Nanobody designs against a cupin domain-containing protein from Pseudomonadota

The starting design is a 121-residue nanobody (VHH) that cannot be placed with confidence on its target, a cupin domain-containing protein from Pseudomonadota. All structures here, and all gains, losses and ties, are computed rather than measured.

Target, possibly a single domain of the protein: MPGDQELMVVEVTYPPGGVAPLHRHPVAGAIYIVEGVAESAYGTDEPKQYRAGETLQDRSDLPHTHFRNCDPDRPLRFLTIYVLEAGGSYTLEP

Starting design: QVQLVESGGGLVQAGGSLRLSCAASGYTSSIILMGWFRQAPGKEREGVAAMFRGDEFTLYADSVKGRFTISRDKGKNTVYLQMDSLKPEDTATYYCAAISGGSSRYRFTHWGQGTQVTVSS

Modelled complex:
């Protein structure tokens, strides 16, 4: 029964200018921007910006090397969506 | 309010294919993500696939990758699950579900009634 997987949704809010530490994900997923502007990059890729209504693939094959709230004045809200084994974790330290 | 109606379930032999549909009605402009869950007898419900309204990104459980494809009709709020290379283990009730924006909580709050898929060996 380790093959039973759940579609998990987690809502996250970053304060203005918030920055995520370097991290990895054990499984691929998606990020949907609810409000604000995110900047994201994996591995050595150039950062890209994502605004409300936009989605990006949350990769597990490369470290999440850059993720931040680009707006110094407004919060960033986003959903993280993953398919994980029940009880699994969706983030790992680098 | 959002209503979800599944269709396309049935009985199929192993190795066969089925295509499930989930039609959304009501206040569908609020939907940001639609997905498919399944529950086999004696097991907990599990997520199968999901797709965002405004993007091509899709998510799949490992057990169905390469065999199932989620898609949508861009002119309508209908999501499909194409199920190929079906196995007896895919036998379950399949549920369509949706997440709406504009609420204080983002979780699957809209559910269909389910459609039965039975895969015989």
């Amino acid at each position: 029964m380790p093959g039973d997987q759940e579609l998990m949704v987690v809502e996250v809010t970053y304060p203005p200018g918030g920055v995520a530490p370097l991290h990895r994900h054990p499984v691929a997923g998606a990020i949907y921007i609810v409000e604000g502007v995110a900047e994201s990059a994996y591995g050595t890729d150039e950062p890209k910006q994502y605004r409300a209504g936009e989605t990006l693939q949350d990769r597990s094959d490369l470290p999440h090397t850059h993720f931040r709230n680009c707006d110094p004045d407004r919060p960033l809200r986003f959903l993280t969506i993953y398919v994980l084994e029940a009880g699994g974790s969706y983030t790992l330290e680098p | 309010q959002v209503q979800l109606v599944e269709s396309g379930g049935g009985l199929v032999q192993a190795g066969g294919s089925l295509r499930l549909s989930c039609a959304a009605s009501g206040y569908t402009s609020s939907i940001i993500l639609m997905g498919w869950f399944r529950q086999a007898p004696g097991k907990e419900r599990e997520g199968v696939a999901a797709m965002f309204r405004g993007d091509e990104f899709t998510l799949y459980a490992d057990s169905v990758k390469g065999r199932f494809t989620i898609s949508r009709d861009k002119g309508k709020n209908t999501v499909y699950l194409q199920m190929d290379s079906l196995k007896p283990e895919d036998t379950a009730t399949y549920y369509c579900a949706a997440i709406s924006g504009g609420s204080s909580r983002y979780r699957f709050t809209h559910w269909g009634q389910g459609t039965q898929v039975t895969v015989s060996s």

Numbering runs sequentially along each chain, not by an antibody scheme. Replacements are always in the binder and are made on the running best, initially the starting design.

F108Y is expected to weaken the complex with the target. It adds a hydroxyl to an aromatic ring in CDR3, but neither version has a reliable pose, so contacts cannot explain the loss.

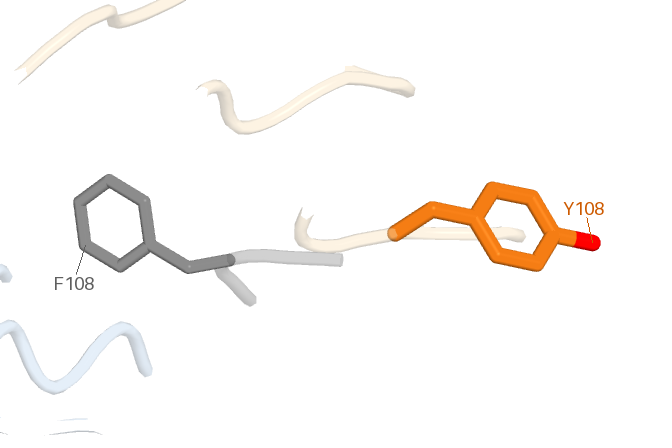
F108Y, with the old binder laid onto the new pose, the old side chain gray and the new one orange; target residues are blue in close-ups, though none is near enough to draw here. In every panel, a dashed line is a polar contact in that particular model; some don't hold up in repeat predictions, and the text doesn't count them.

For F57H/F108M versus the running best, the predicted binding advantage goes to the running best. One phenylalanine, in CDR2, becomes a more polar ring, and the other, in CDR3, a flexible chain. The binder's placement remains uncertain.

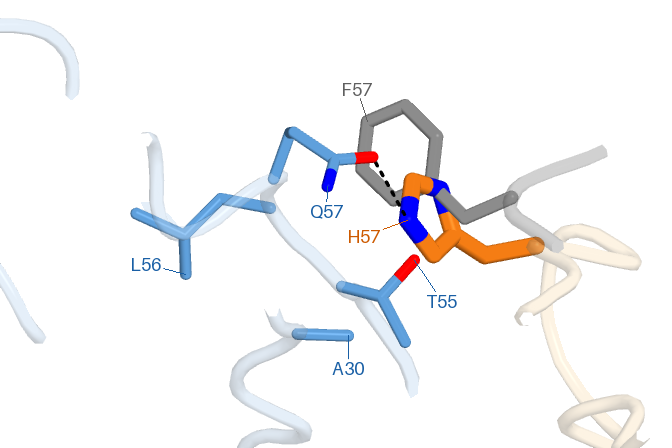
F57H beside target A30, T55, L56 and Q57.

I32V/Y106M may, by prediction, render the binder less potent at binding the target. It shortens a CDR1 side chain and removes a CDR3 ring, with no dependable contacts to show which matters.

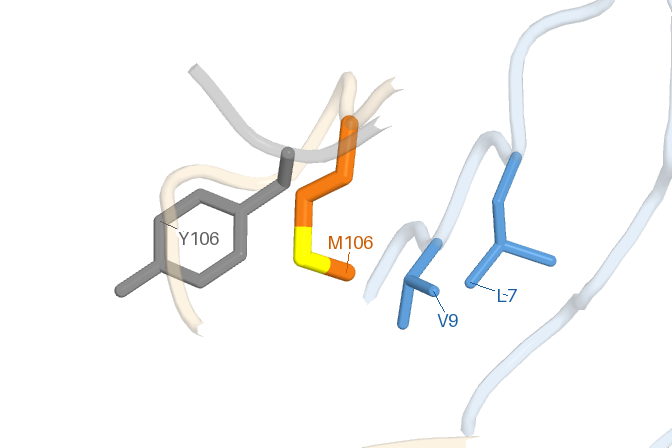
Y106M near target L7 and V9, with the old binder laid onto the new pose.

Should D55T/Y106E be made, recognition of the target is expected to deteriorate. CDR2 loses a negative charge and CDR3 gains one, and the binder still finds no clear seat.

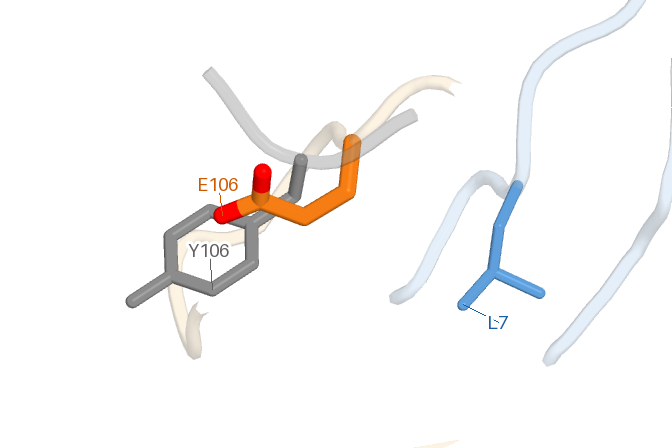
Y106E near target L7, with the old binder laid onto the new pose.

F57Q/Y106K counts as a loser for predicted binding. Two aromatic residues give way to flexible polar ones. Lost hydrophobic surface is a possible cause, though there is no trustworthy pose to check this against.

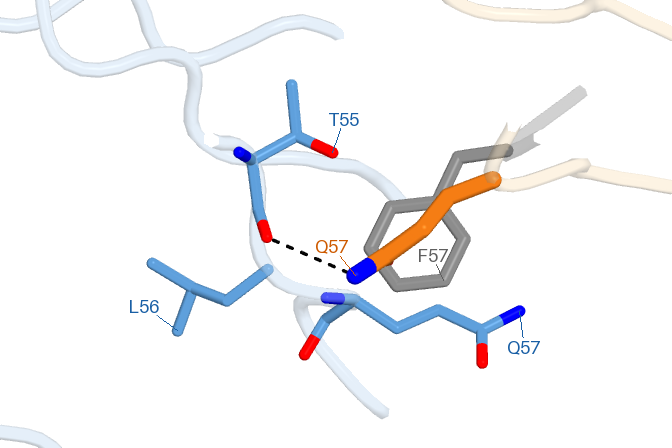
F57Q beside target T55, L56 and Q57.

F52Y/Y106V is predicted to weaken the complex. It adds a hydroxyl in CDR2 and puts a small branched residue in CDR3, again without settling the pose. The starting design remains the running best.

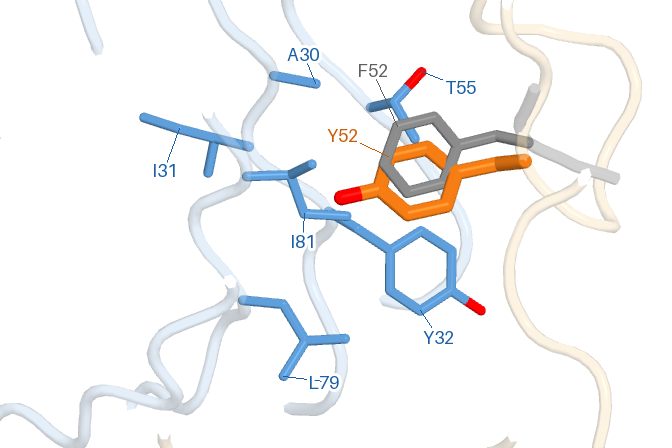
F52Y among target A30, I31, Y32, T55, L79 and I81.

For G101R/T109S versus the running best, the computed binding advantage goes to the variant, and both CDR3 replacements are carried forward. The binder now has a defined pose against the target's strands. Yet its R101 only grazes target Y32, and its S109 makes no lasting contact, so direct contacts do not explain the gain. An effect on loop shape is possible, since glycine is unusually flexible, but neither replacement can be credited alone.

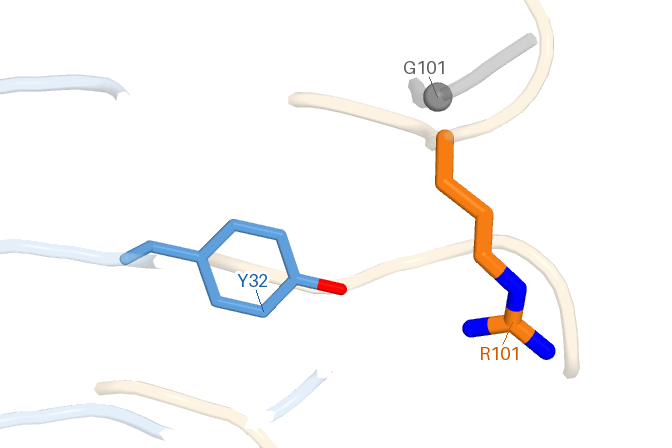
G101R beside target Y32.

Y106D may make the binder less potent in modelled binding. In the running best, binder Y106 rests against target V34 and L79 and forms a backbone hydrogen bond with target E11. With aspartate, the pose becomes uncertain. A short, charged side chain probably covers these hydrophobic residues poorly, and it may also repel E11.

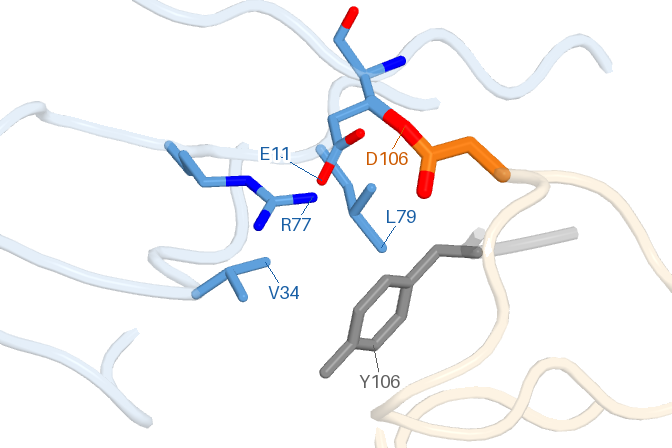
Y106D with target E11, V34, R77 and L79.

Should I32F be made, recognition is predicted to deteriorate. Binder I32 lies against target Y32, whereas the phenylalanine variant cannot be placed reliably. Two aromatic rings can pair well, but this spot may not accommodate a larger, rigid side chain.

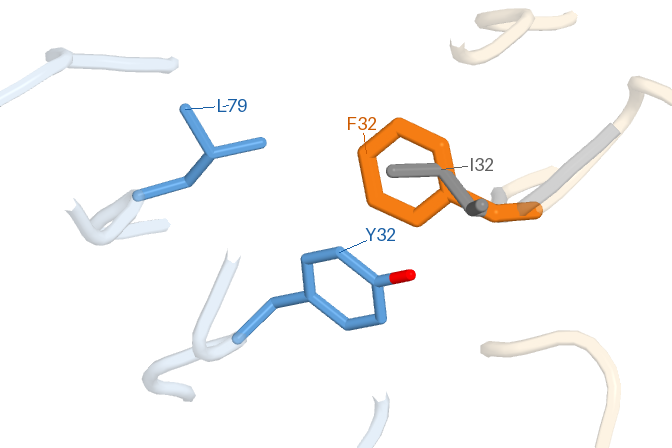
I32F with target Y32 and L79.

I32V on its own rates as a loser for computed binding. Valine is just one carbon smaller, yet the pose that held this residue against target Y32 is no longer dependable. Together with the phenylalanine result, this suggests a narrow size preference.

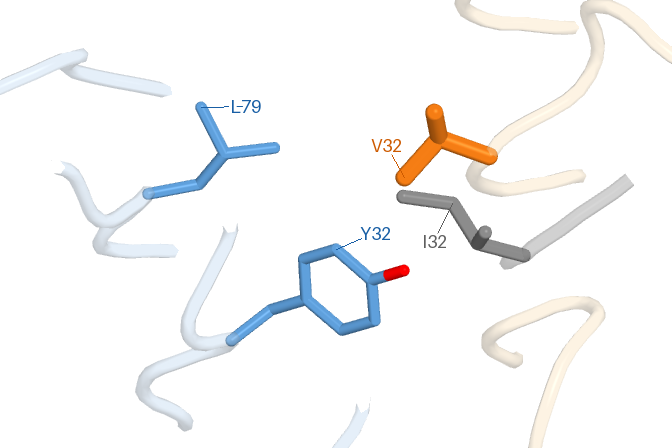
I32V with target Y32 and L79.

I32V/Y106F is expected to weaken the complex. It shortens the residue touching target Y32 and removes the hydroxyl from the ring on target V34 and L79, leaving the pose in doubt. Because I32V is unfavorable alone, this says little about the hydroxyl.

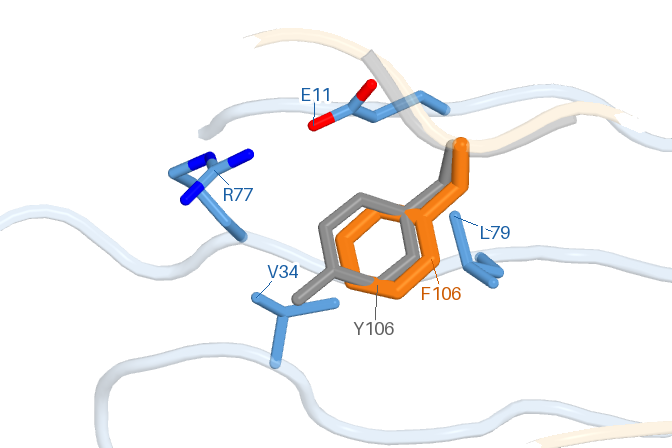
Y106F with target E11, V34, R77 and L79.

For L33Y/Y106H versus the running best, predicted binding favors the running best by a wide margin. Binder L33, in CDR1, sits on target I81, and binder Y106 on target V34 and L79, but the variant has no secure placement. Bulk at the first position or polarity at the second could disturb these hydrophobic contacts; the two effects cannot be separated.

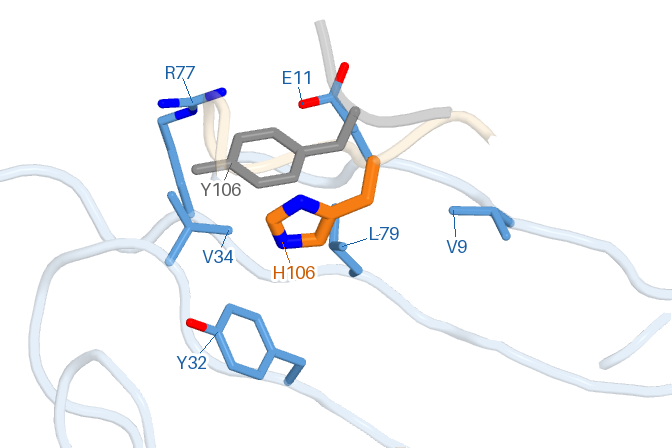
Y106H with target V9, E11, Y32, V34, R77 and L79, the variant laid onto the earlier design's pose.

G54A/F57I may, by prediction, render the binder more potent at binding the target, and this CDR2 pair joins the running best. Position 54 has no steady contact before or after. Binder F57 lies on target G29, A30 and Q57, while I57 shifts to T55, L56 and Q57. Elsewhere, binder D62 loses its contact with target Q5. A branched aliphatic side chain may fit this strand better than a ring, although alanine could also help by stiffening the loop.

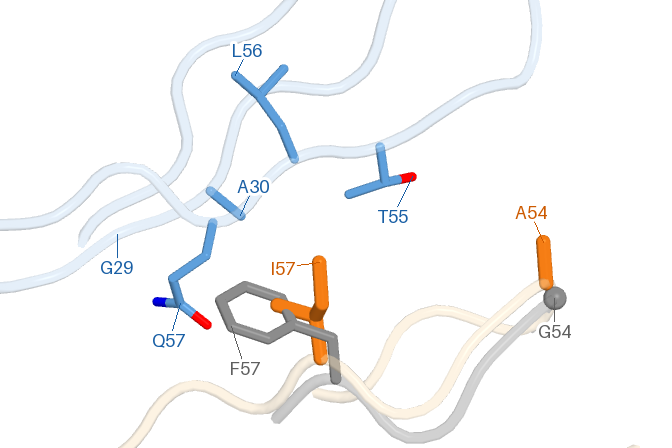
G54A/F57I with target G29, A30, T55, L56 and Q57.

Should I32L/R101M be made, predicted recognition continues about unaltered, so the pair is not kept. Binder L32 meets target Y32 as isoleucine does, and M101 brushes it as lightly as arginine does. Binder A50 loses contact with target L7. The tie fits a preference for an isoleucine-sized residue at 32 and suggests that the charge at 101 is dispensable.

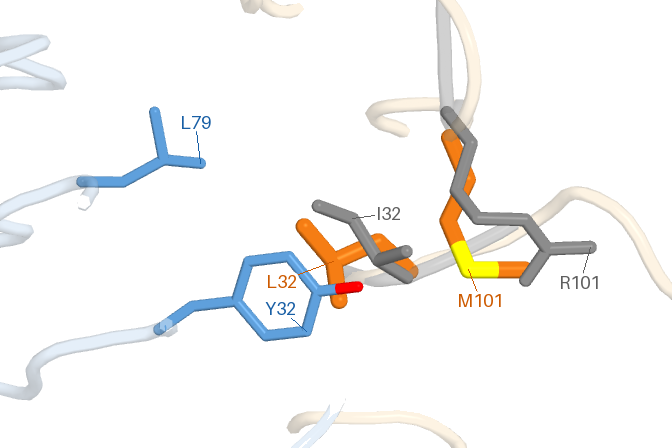
I32L/R101M with target Y32 and L79.

D55N comes out roughly neutral for modelled binding and is not kept. Binder D55 touches target T55 and hydrogen-bonds to it, whereas N55 hardly reaches it. Meanwhile binder D62 regains contact with target Q5. Either that compensates, or the hydrogen bond contributes little.

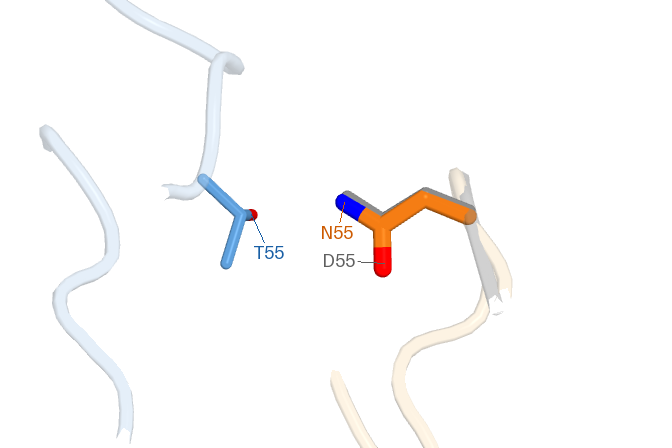
D55N beside target T55.

L59Y is expected to weaken the complex greatly. Binder L59, in CDR2, nestles against target G29 and I81, and with tyrosine the pose is no longer credible. Glycine lets a partner come close to the target's backbone, so there is probably little room for a long ring with a polar tip.

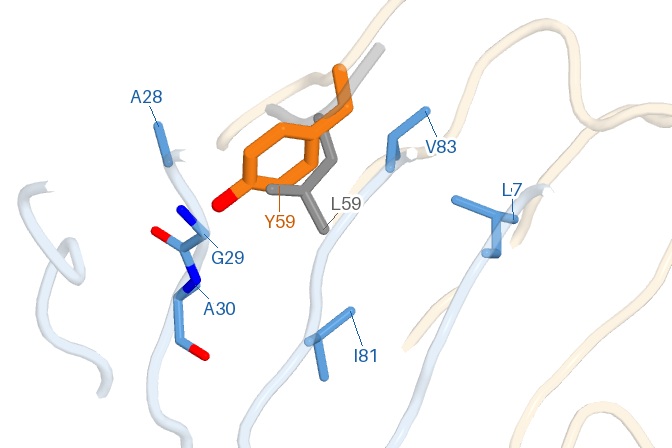
L59Y among target L7, A28, G29, A30, I81 and V83.

For F52L versus the running best, a large predicted binding advantage goes to the variant, which is kept. Binder F52 contacts target A30, Y32, T55 and I81, and L52 retains all but Y32. Elsewhere, binder I57 gains target A30, framework residue D62 touches and hydrogen-bonds to target Q5, and binder F108 loses target V9. The smaller leucine plausibly lets CDR2 settle better while still covering the hydrophobic patch.

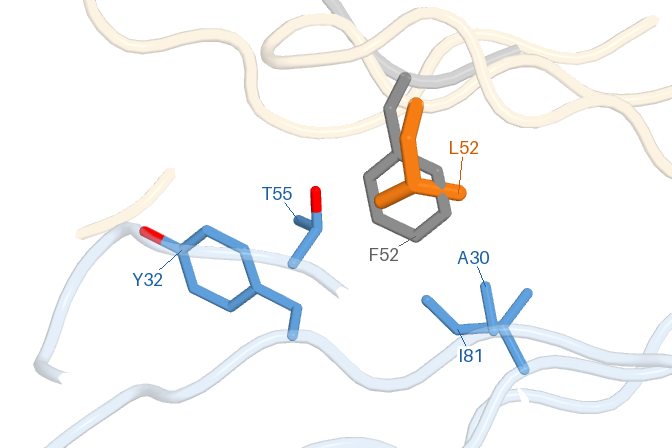
F52L with target A30, Y32, T55 and I81.

The best design overall is F52L/G54A/F57I/G101R/T109S. It is predicted to bind far better than the starting design, though its modelled interface is only moderately confident.

Final design: QVQLVESGGGLVQAGGSLRLSCAASGYTSSIILMGWFRQAPGKEREGVAAMLRADEITLYADSVKGRFTISRDKGKNTVYLQMDSLKPEDTATYYCAAISRGSSRYRFSHWGQGTQVTVSS

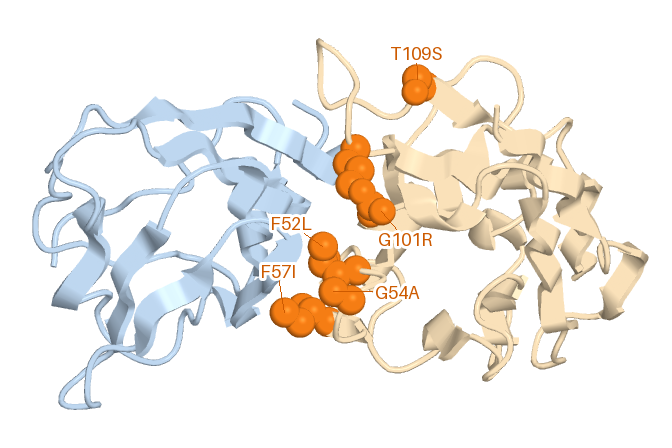
The whole final complex, with the target pale blue, the binder pale orange and the side chains that differ from the start as orange spheres.

The predictions favor a binder that covers the target's strands with mostly medium-sized aliphatic side chains. Binder L33, L52 and L59 converge on target I81, and binder I57 lies on target A30, L56 and Q57. Leucine at 52 is the one gain traced to a single replacement. Binder position 32, against target Y32, suits isoleucine and apparently leucine. In CDR3, tyrosine is favored at 106, over target V34 and L79.

Around this center, binder F37, A50 and F108 cover target L7, and binder I99 meets target V9. Binder D55 and D62 add hydrogen bonds to target T55 and Q5 respectively, though asparagine does about as well at 55. The G101R/T109S pair is favored despite making little contact. The predictions argue against aromatic bulk at binder positions 32, 52 and 59, valine at 32 and aspartate at 106. Tyrosine at 33 and the other replacements tried at 106 also look best avoided, although that evidence comes only from paired replacements.